Sequence changes in a minibinder against a BrnT family toxin

The target is a bacterial BrnT family toxin.

Target sequence: MSIAVEGFDWEEGNETKCQKHGVTLEEIEGFFQTQIYVAPDIKHSQDEDRFLAVGRLPSGRPLFVAFTLRNNLIRPISARYMHEKEAQQYEQISPQNDQ

Starting binder sequence: QNNMSKNVIYDGPREIDESLSPAAQLRALFSRPALRVFASLAKVPKEEGYDDDPDIGDADDGLLDYAEALAQ

Predicted complex (target, then binder):
Amino acid sequence: MSIAVEGFDWEEGNETKCQKHGVTLEEIEGFFQTQIYVAPDIKHSQDEDRFLAVGRLPSGRPLFVAFTLRNNLIRPISARYMHEKEAQQYEQISPQNDQ
Amino acid sequence: QNNMSKNVIYDGPREIDESLSPAAQLRALFSRPALRVFASLAKVPKEEGYDDDPDIGDADDGLLDYAEALAQ
């Protein structure tokens, strides 16, 4: 199941924050084209509704992304790879394909 | 009709009111599978010196508290 959006809301501020941990903008956009799990981010939803997403890049690497929705656009706020123990836990509950 | 299902995909069981904003639709569709994934990740011990992004924070018990509130 999916929700229709019109694209991504990129500005210099969130471009910098989202790449702070080495995740590229292309990776973030590709992440949202995969199957992801989304939850409301209650701790950070004071001025706008903010969400947390987890899933895998097309390469298979697990990622956390914080984002909001503005004018039917996804506005990524920050992104990071899962830490090793997080990635291990994620593999147990949402395993990807083995080769 | 050409912009369906493009940019946000989630594992949810329900039809939603399409007249709602996308943000309201996402809130309405938070599901048991997503809750289990986030709750499981919240149990992972935090590593010192690596969790420095206040915008993401950690996958902590805040999501569990939210999920419990929704279950009432």
């Amino acid at each position: 199941m999916s929700i229709a959006v019109e694209g991504f809301d990129w500005e210099e501020g969130n471009e910098t924050k989202c790449q702070k941990h080495g995740v590229t903008l292309e990776e973030i956009e590709g992440f949202f084209q995969t199957q992801i799990y989304v939850a409301p981010d209650i701790k950070h939803s004071q001025d706008e509704d903010r969400f947390l997403a987890v899933g895998r890049l097309p390469s298979g690497r697990p990622l956390f992304v914080a984002f909001t929705l503005r004018n039917n656009l996804i506005r990524p706020i920050s992104a990071r790879y899962m830490h090793e123990k997080e990635a291990q836990q994620y593999e147990q509950i949402s395993p990807q394909n083995d080769q | 009709q050409n912009n369906m299902s493009k940019n946000v995909i989630y594992d949810g069981p329900r039809e939603i009111d399409e007249s709602l904003s996308p943000a309201a639709q996402l809130r309405a569709l938070f599901s048991r599978p997503a809750l289990r994934v986030f709750a499981s990740l919240a149990k992972v011990p935090k590593e010192e010196g690596y969790d420095d992004d206040p915008d993401i924070g950690d996958a902590d018990d805040g999501l569990l508290d939210y999920a419990e509130a929704l279950a009432q």

Every structure here is a prediction, and all binding outcomes are computed from those structures, with none measured.

Trial 1 changes K to Q at position 6 and V to L at position 44 of the binder. The pair is predicted to be tolerated, with no real gain. In the binder's strand, K6 only grazes target I3, A4, V5 and Q33, and glutamine grazes just Q33. In helix 2, leucine keeps the valine's contacts with target E86 and Q89 but loses K85. The starting design remains the running best.

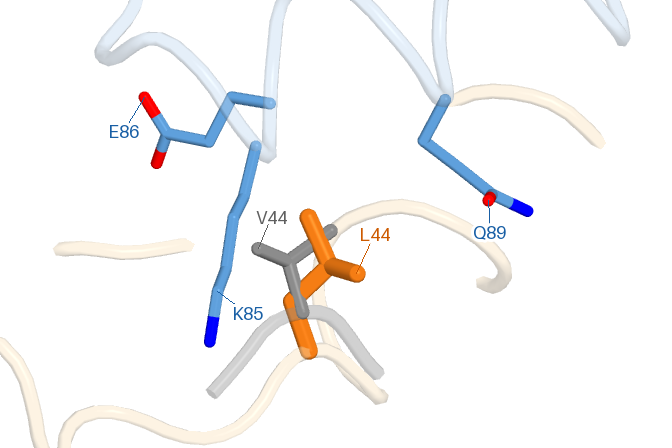
V to L at position 44, with the old side chain gray, the new one orange, and target K85, E86 and Q89 blue. Throughout, dashed lines are the polar contacts of just the one model drawn; the text counts only contacts that most of the models share.

Trial 2 changes K to I at position 6. This variant is predicted to bind far more tightly. Where lysine skimmed the surface, isoleucine rests against target V5 and I74, and its backbone hydrogen bonds to that of target I3. Nearby, binder M4 gains a backbone hydrogen bond with target V5 and contacts with G7 and F8. A branched hydrophobic side chain that favors strands probably suits this nonpolar patch better than lysine or glutamine, and helps the two backbones pair. The variant becomes the running best.

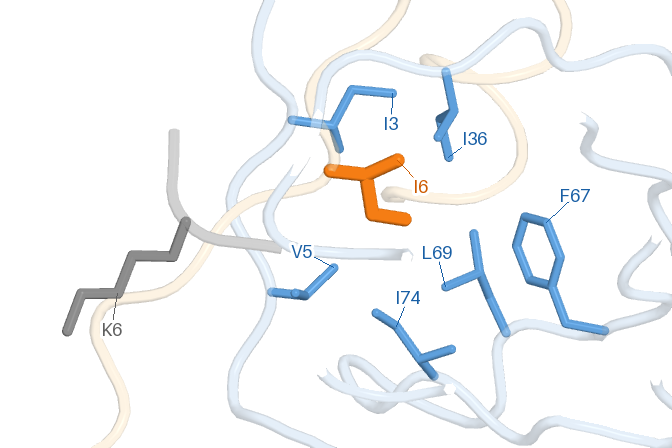
K to I at position 6 near target I3, V5 and I74, with the old binder laid onto the new pose.

Trial 3 changes P to R at position 33. Predicted binding is about the same. The proline, in helix 2, lies against target Y37, which arginine hardly reaches. Elsewhere, target F51 trades contacts with binder A23 and R27 for contact with binder F30. The proline's packing appears dispensable, but the change offers no advantage and is not kept.

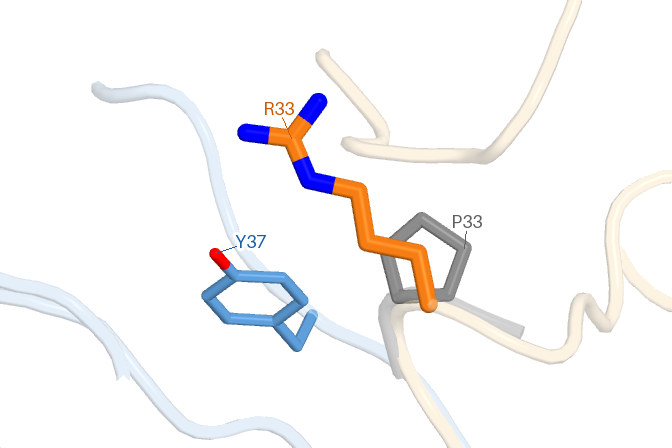
P to R at position 33 beside target Y37.

Trial 4 changes I to Y at position 6 and R to I at position 36. Together they are predicted to be severely damaging. The variant cannot be placed on the target with confidence, so there are no new contacts to read. Beforehand, binder I6 sits against target V5 and I74, while binder R36, in helix 2, only brushes target I93. A bulky tyrosine may fit poorly where isoleucine supports the strand pairing, although the second change could share the blame. Both are dropped.

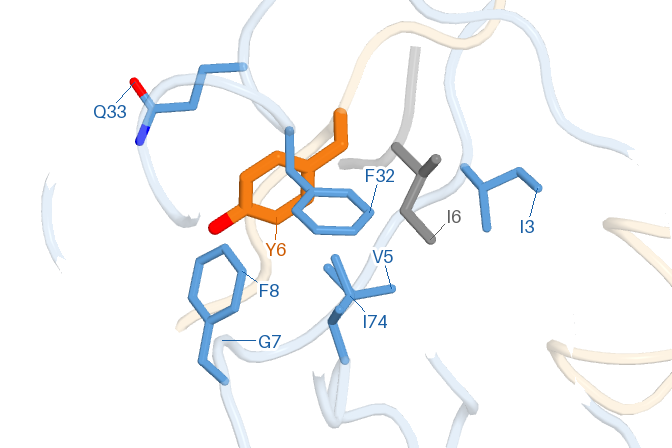
I to Y at position 6 among target I3, V5, F8, F32 and I74.

Trial 5 changes L to T at position 41. The result is a much poorer predicted binder, again without a reliable pose. In the running best, L41 reaches from helix 2 to target F64, E86, Q89 and Y90. Threonine is shorter, more polar and less suited to a helix, so it plausibly leaves this partly aromatic site underfilled and may unsettle the helix too. Leucine stays.

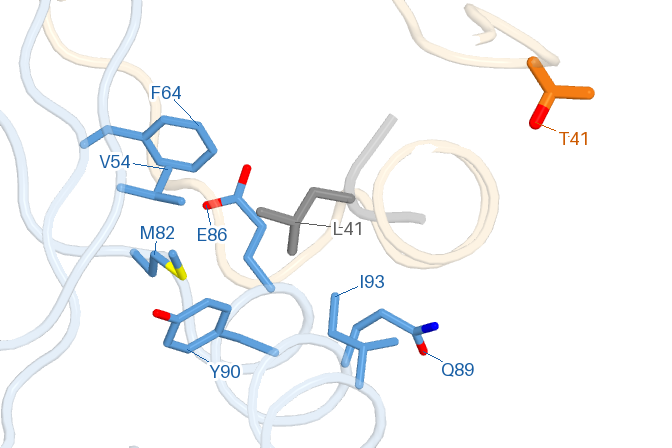
L to T at position 41 near target F64, E86, Q89 and Y90, with the variant laid onto the earlier design's pose.

Trial 6 changes F to V at position 38 and I to V at position 56. The combination is predicted to weaken binding. From helix 2, binder F38 covers target strand residues Y37, V38, A39, L52, A53 and V54, whereas valine makes only glancing contact with A39, L52 and V54. In helix 3, binder V56 stays engaged, keeping target F64, S78 and R80 and exchanging A79 for V65 and A66. Loss of the broad aromatic ring is the likelier cause, though neither change is tested alone. The running best is unchanged.

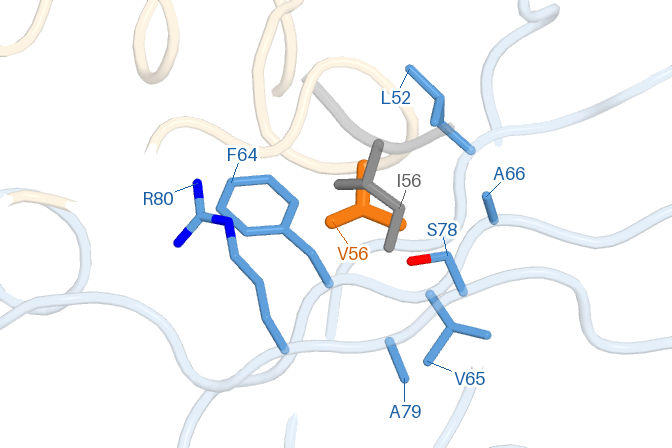
I to V at position 56 with target F64, V65, A66, S78, A79 and R80.

Trial 7 changes N to S at position 7. The two designs are about level by the score. Like asparagine, serine at this strand position hydrogen bonds to target S2, touches Q35 and pairs with the backbone of I36. The smaller polar side chain seems to do the same job, and the running best keeps asparagine.

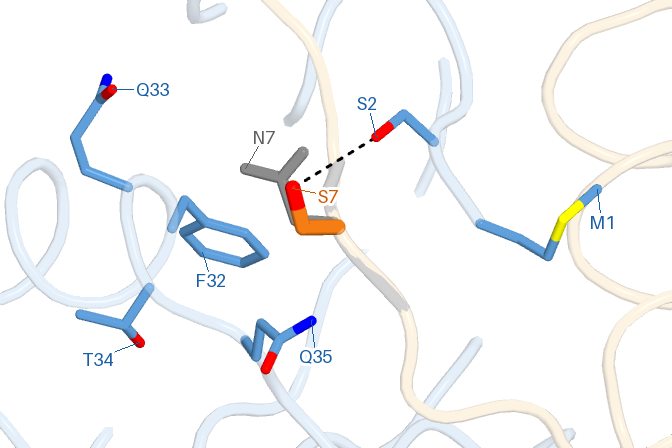
N to S at position 7 near target S2, F32 and Q35.

Trial 8 changes V to L at position 37 and D to L at position 60. The pair is predicted to strengthen binding greatly. In helix 2, binder L37 meets the same target residues as valine did: Y37, Y90 and I93. In helix 3, binder D60 scarcely reached target K43, while leucine settles against target L52 and F64. Binder I56 and A59 also gain contact with target L52, although binder P33 and A34 lose target Y37. Replacing a charge with a hydrophobic side chain plausibly completes a nonpolar cluster, but a fuller fit at position 37 may contribute as well. Both changes enter the running best.

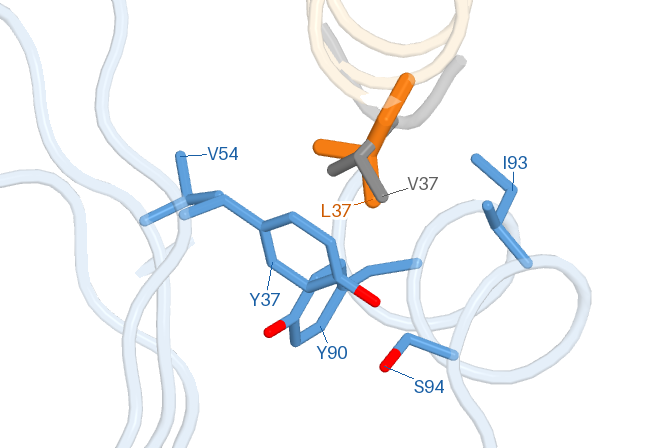
V to L at position 37 with target Y37, Y90 and I93.

Trial 9 changes R to E at position 14. The charge reversal is predicted to be neutral. Arginine in this binder loop only grazes target M1, and glutamate makes no lasting contact, so the position probably lies too far out to matter much. It is not carried forward.

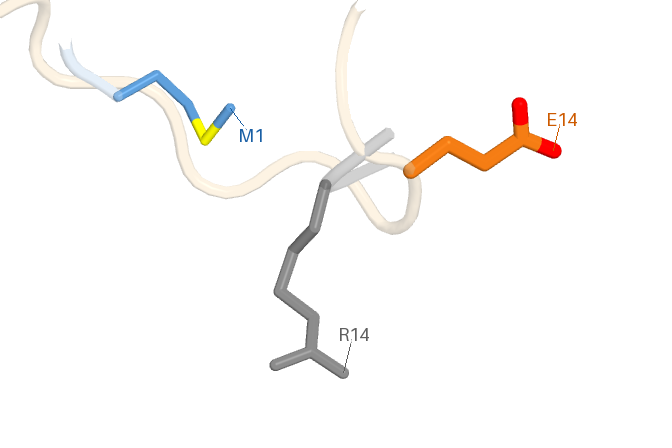
R to E at position 14 near target M1.

Trial 10 changes D to K at position 53. Predicted binding hardly moves. The loop aspartate hydrogen bonds to target H21 and S78, and lysine gives up these interactions without finding a steady partner. Meanwhile, binder D52 gains a salt bridge with target R80, and binder P54 a backbone hydrogen bond to target H44. The neighbors may compensate, or the original bonds may be worth little. Aspartate is retained.

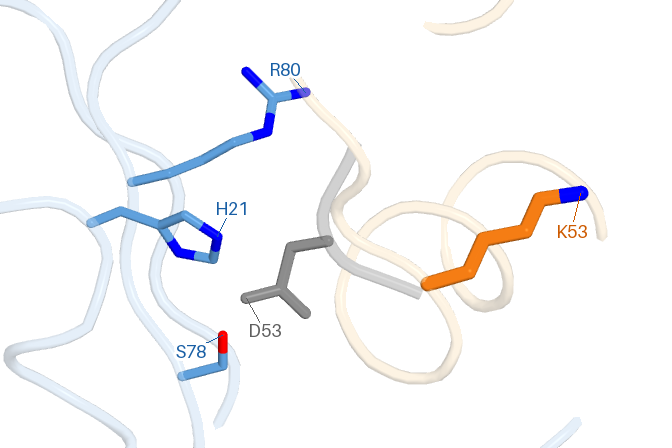
D to K at position 53 with target H21, S78 and R80.

Trial 11 changes M to V at position 4 and R to E at position 14. The variant is neither superior nor inferior by the score. Just ahead of the binder's strand, valine preserves methionine's backbone hydrogen bond with target V5 and its packing against V5, G7 and F8, suggesting that a long side chain is unnecessary here. Binder E14 again has no stable target partner. Neither change is kept.

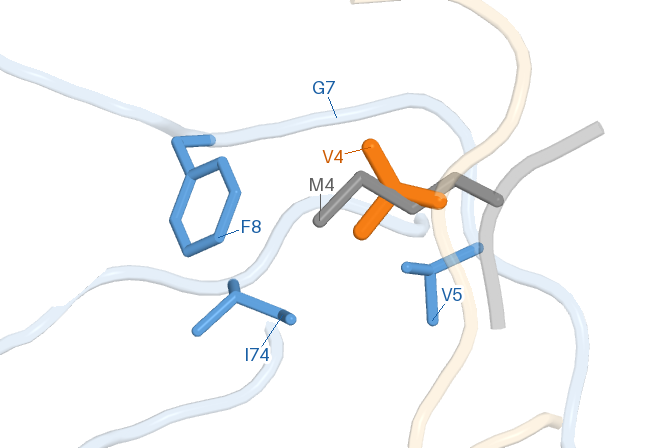
M to V at position 4 beside target V5, G7 and F8.

Trial 12 changes N to E at position 7. This is predicted to be tolerated, without benefit. Glutamate maintains the hydrogen bond to target S2, the contact with Q35 and the backbone pairing with I36, and adds packing against S2. Since asparagine, serine and glutamate fare alike, the backbone may matter more here than the choice of polar side chain. The running best stands.

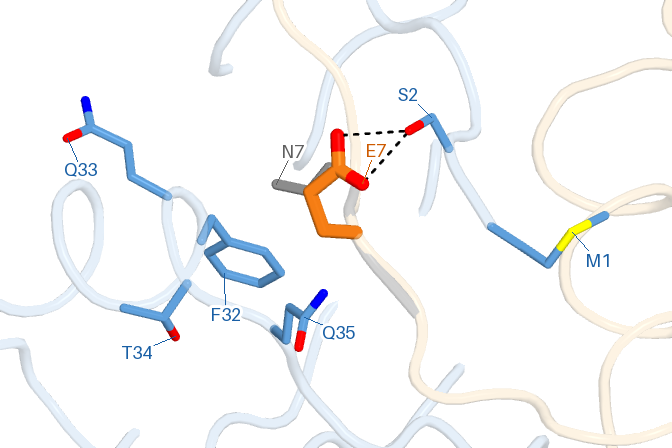
N to E at position 7 near target S2, T34 and Q35.

Trial 13 changes R to L at position 27 and P to R at position 45. The result is a better predicted binder. In helix 1, leucine gives up the arginine's salt bridge with target D49, keeps contact with F51 and adds P40. In helix 2, proline had no steady contact, and arginine only brushes target R80 and E86. Close by, binder E48 and Y50 gain contacts with target K85, while binder E47 loses its salt bridge to that lysine. The benefit could come from nonpolar packing at position 27, from freeing the backbone of proline's constraint, or from both. The two changes join the running best.

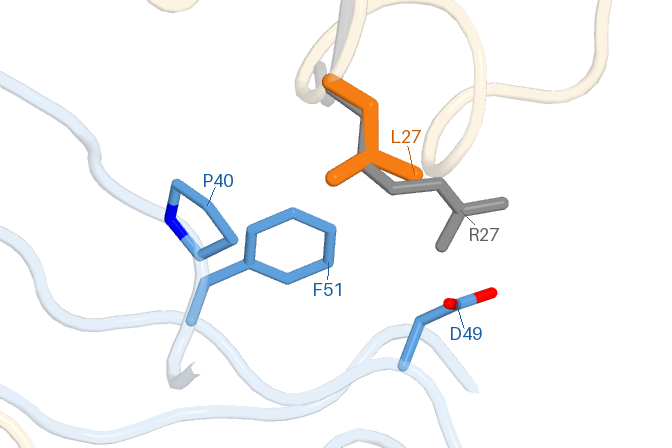
R to L at position 27 with target P40, D49 and F51.

Trial 14 changes D to Y at position 65. It makes no clear difference to predicted binding. The aspartate, in helix 3, lies at the edge of contact with target K43, and tyrosine finds no consistent partner. An aromatic ring presumably adds little without a surface to lie on, and the change is set aside.

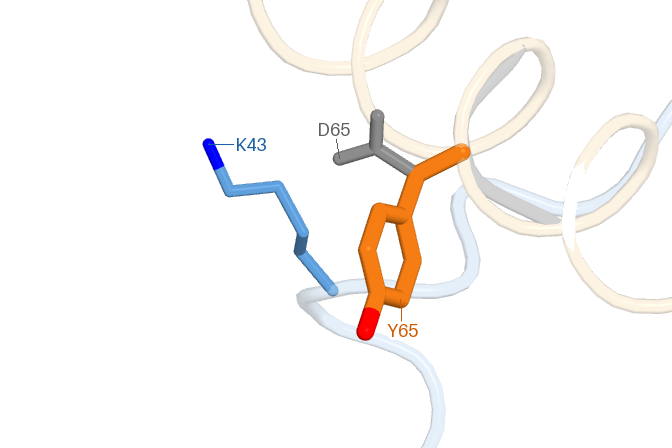
D to Y at position 65 near target K43.

Trial 15 changes R to A at position 45. The variant is predicted to bind about as tightly as the running best. Alanine still grazes target E86 and loses the arginine's faint contact with R80. This suggests that the arginine side chain itself was not behind the gain in trial 13, although removal of proline remains a candidate. Arginine stays in place.

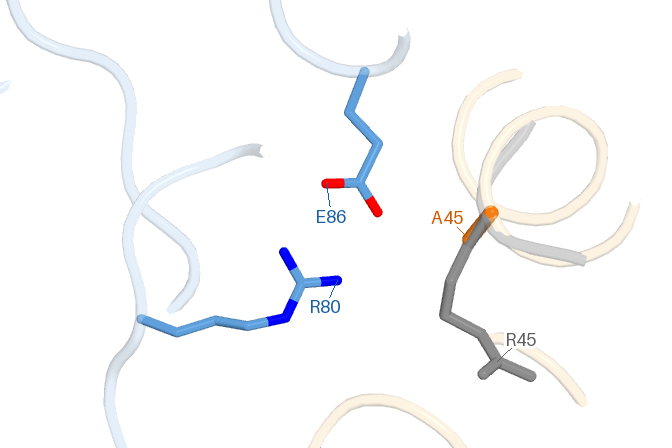
R to A at position 45 near target R80 and E86.

Trial 16 changes I to L at position 16. By the score, it is essentially a tie. This binder loop residue shifts from target M1 to target I3, apparently swapping one hydrophobic contact for a comparable one. The running best keeps isoleucine.

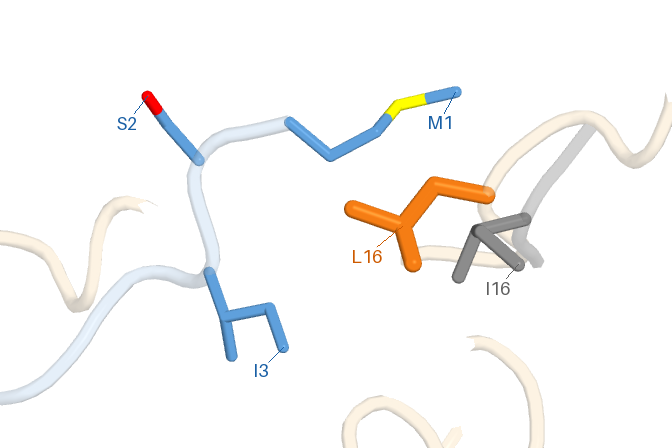
I to L at position 16 with target M1, S2 and I3.

Trial 17 changes M to V at position 4 and R to S at position 45. The pair is predicted to leave binding much as it was. Valine again reproduces methionine's contacts with target V5, G7 and F8. Serine touches and hydrogen bonds to target E86, which arginine only brushed, while binder Y50 loses its hydrogen bond to the backbone of target K85. These small shifts may offset each other. Neither change is adopted.

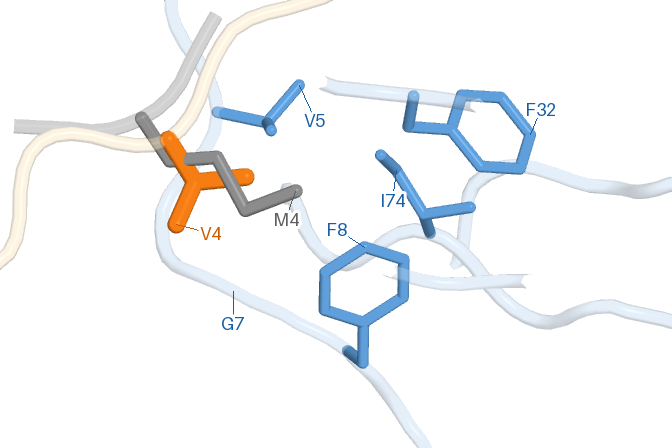
M to V at position 4 among target V5, G7, F8, F32 and I74.

The overall best is the design from trial 13. It carries K to I at position 6, R to L at position 27, V to L at position 37, P to R at position 45 and D to L at position 60. It is far superior to the start by the score, and its interface is predicted with confidence.

Final binder sequence: QNNMSINVIYDGPREIDESLSPAAQLLALFSRPALRLFASLAKVRKEEGYDDDPDIGDALDGLLDYAEALAQ

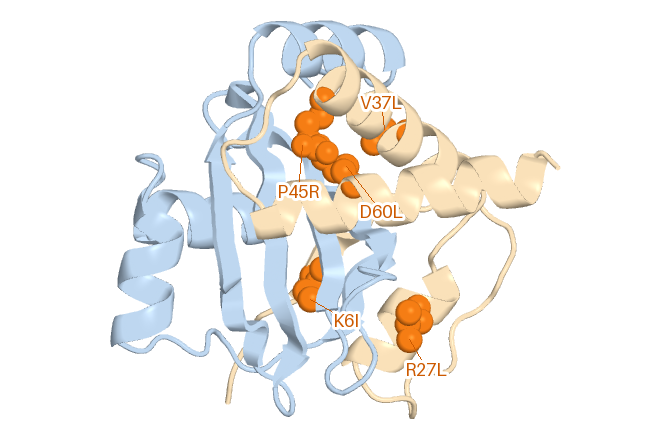
The whole final complex, with the target pale blue, the binder pale orange and the side chains that differ from the start as orange spheres.

The predictions favor a binder that pairs its backbone with the target's N-terminal residues and covers the nonpolar faces of the target's strands. At binder position 6 they favor isoleucine, against target V5 and I74. In helix 2 they favor a broad aromatic ring at 38 and leucine at 41. Leucines at binder positions 37 and 60 are predicted to be advantageous as a pair, one meeting target Y37, Y90 and I93 and the other L52 and F64. Leucine at 27, over target P40 and F51, is favored together with replacement of proline at 45. Binder L26 also lies in a hydrophobic patch, though it is never varied.

The predictions argue against a short polar residue at binder position 41 and lysine at 6. Less certainly, because the changes came in pairs, they disfavor tyrosine at 6, a small side chain at 38 and aspartate at 60. The alternatives tried at positions 4, 7, 14, 16, 33, 44, 53 and 65 make little predicted difference, as does the choice among arginine, alanine and serine at 45. Overall, the predictions favor well-fitted hydrophobic side chains within the interface and respond little to charges and hydrogen bonds around its rim.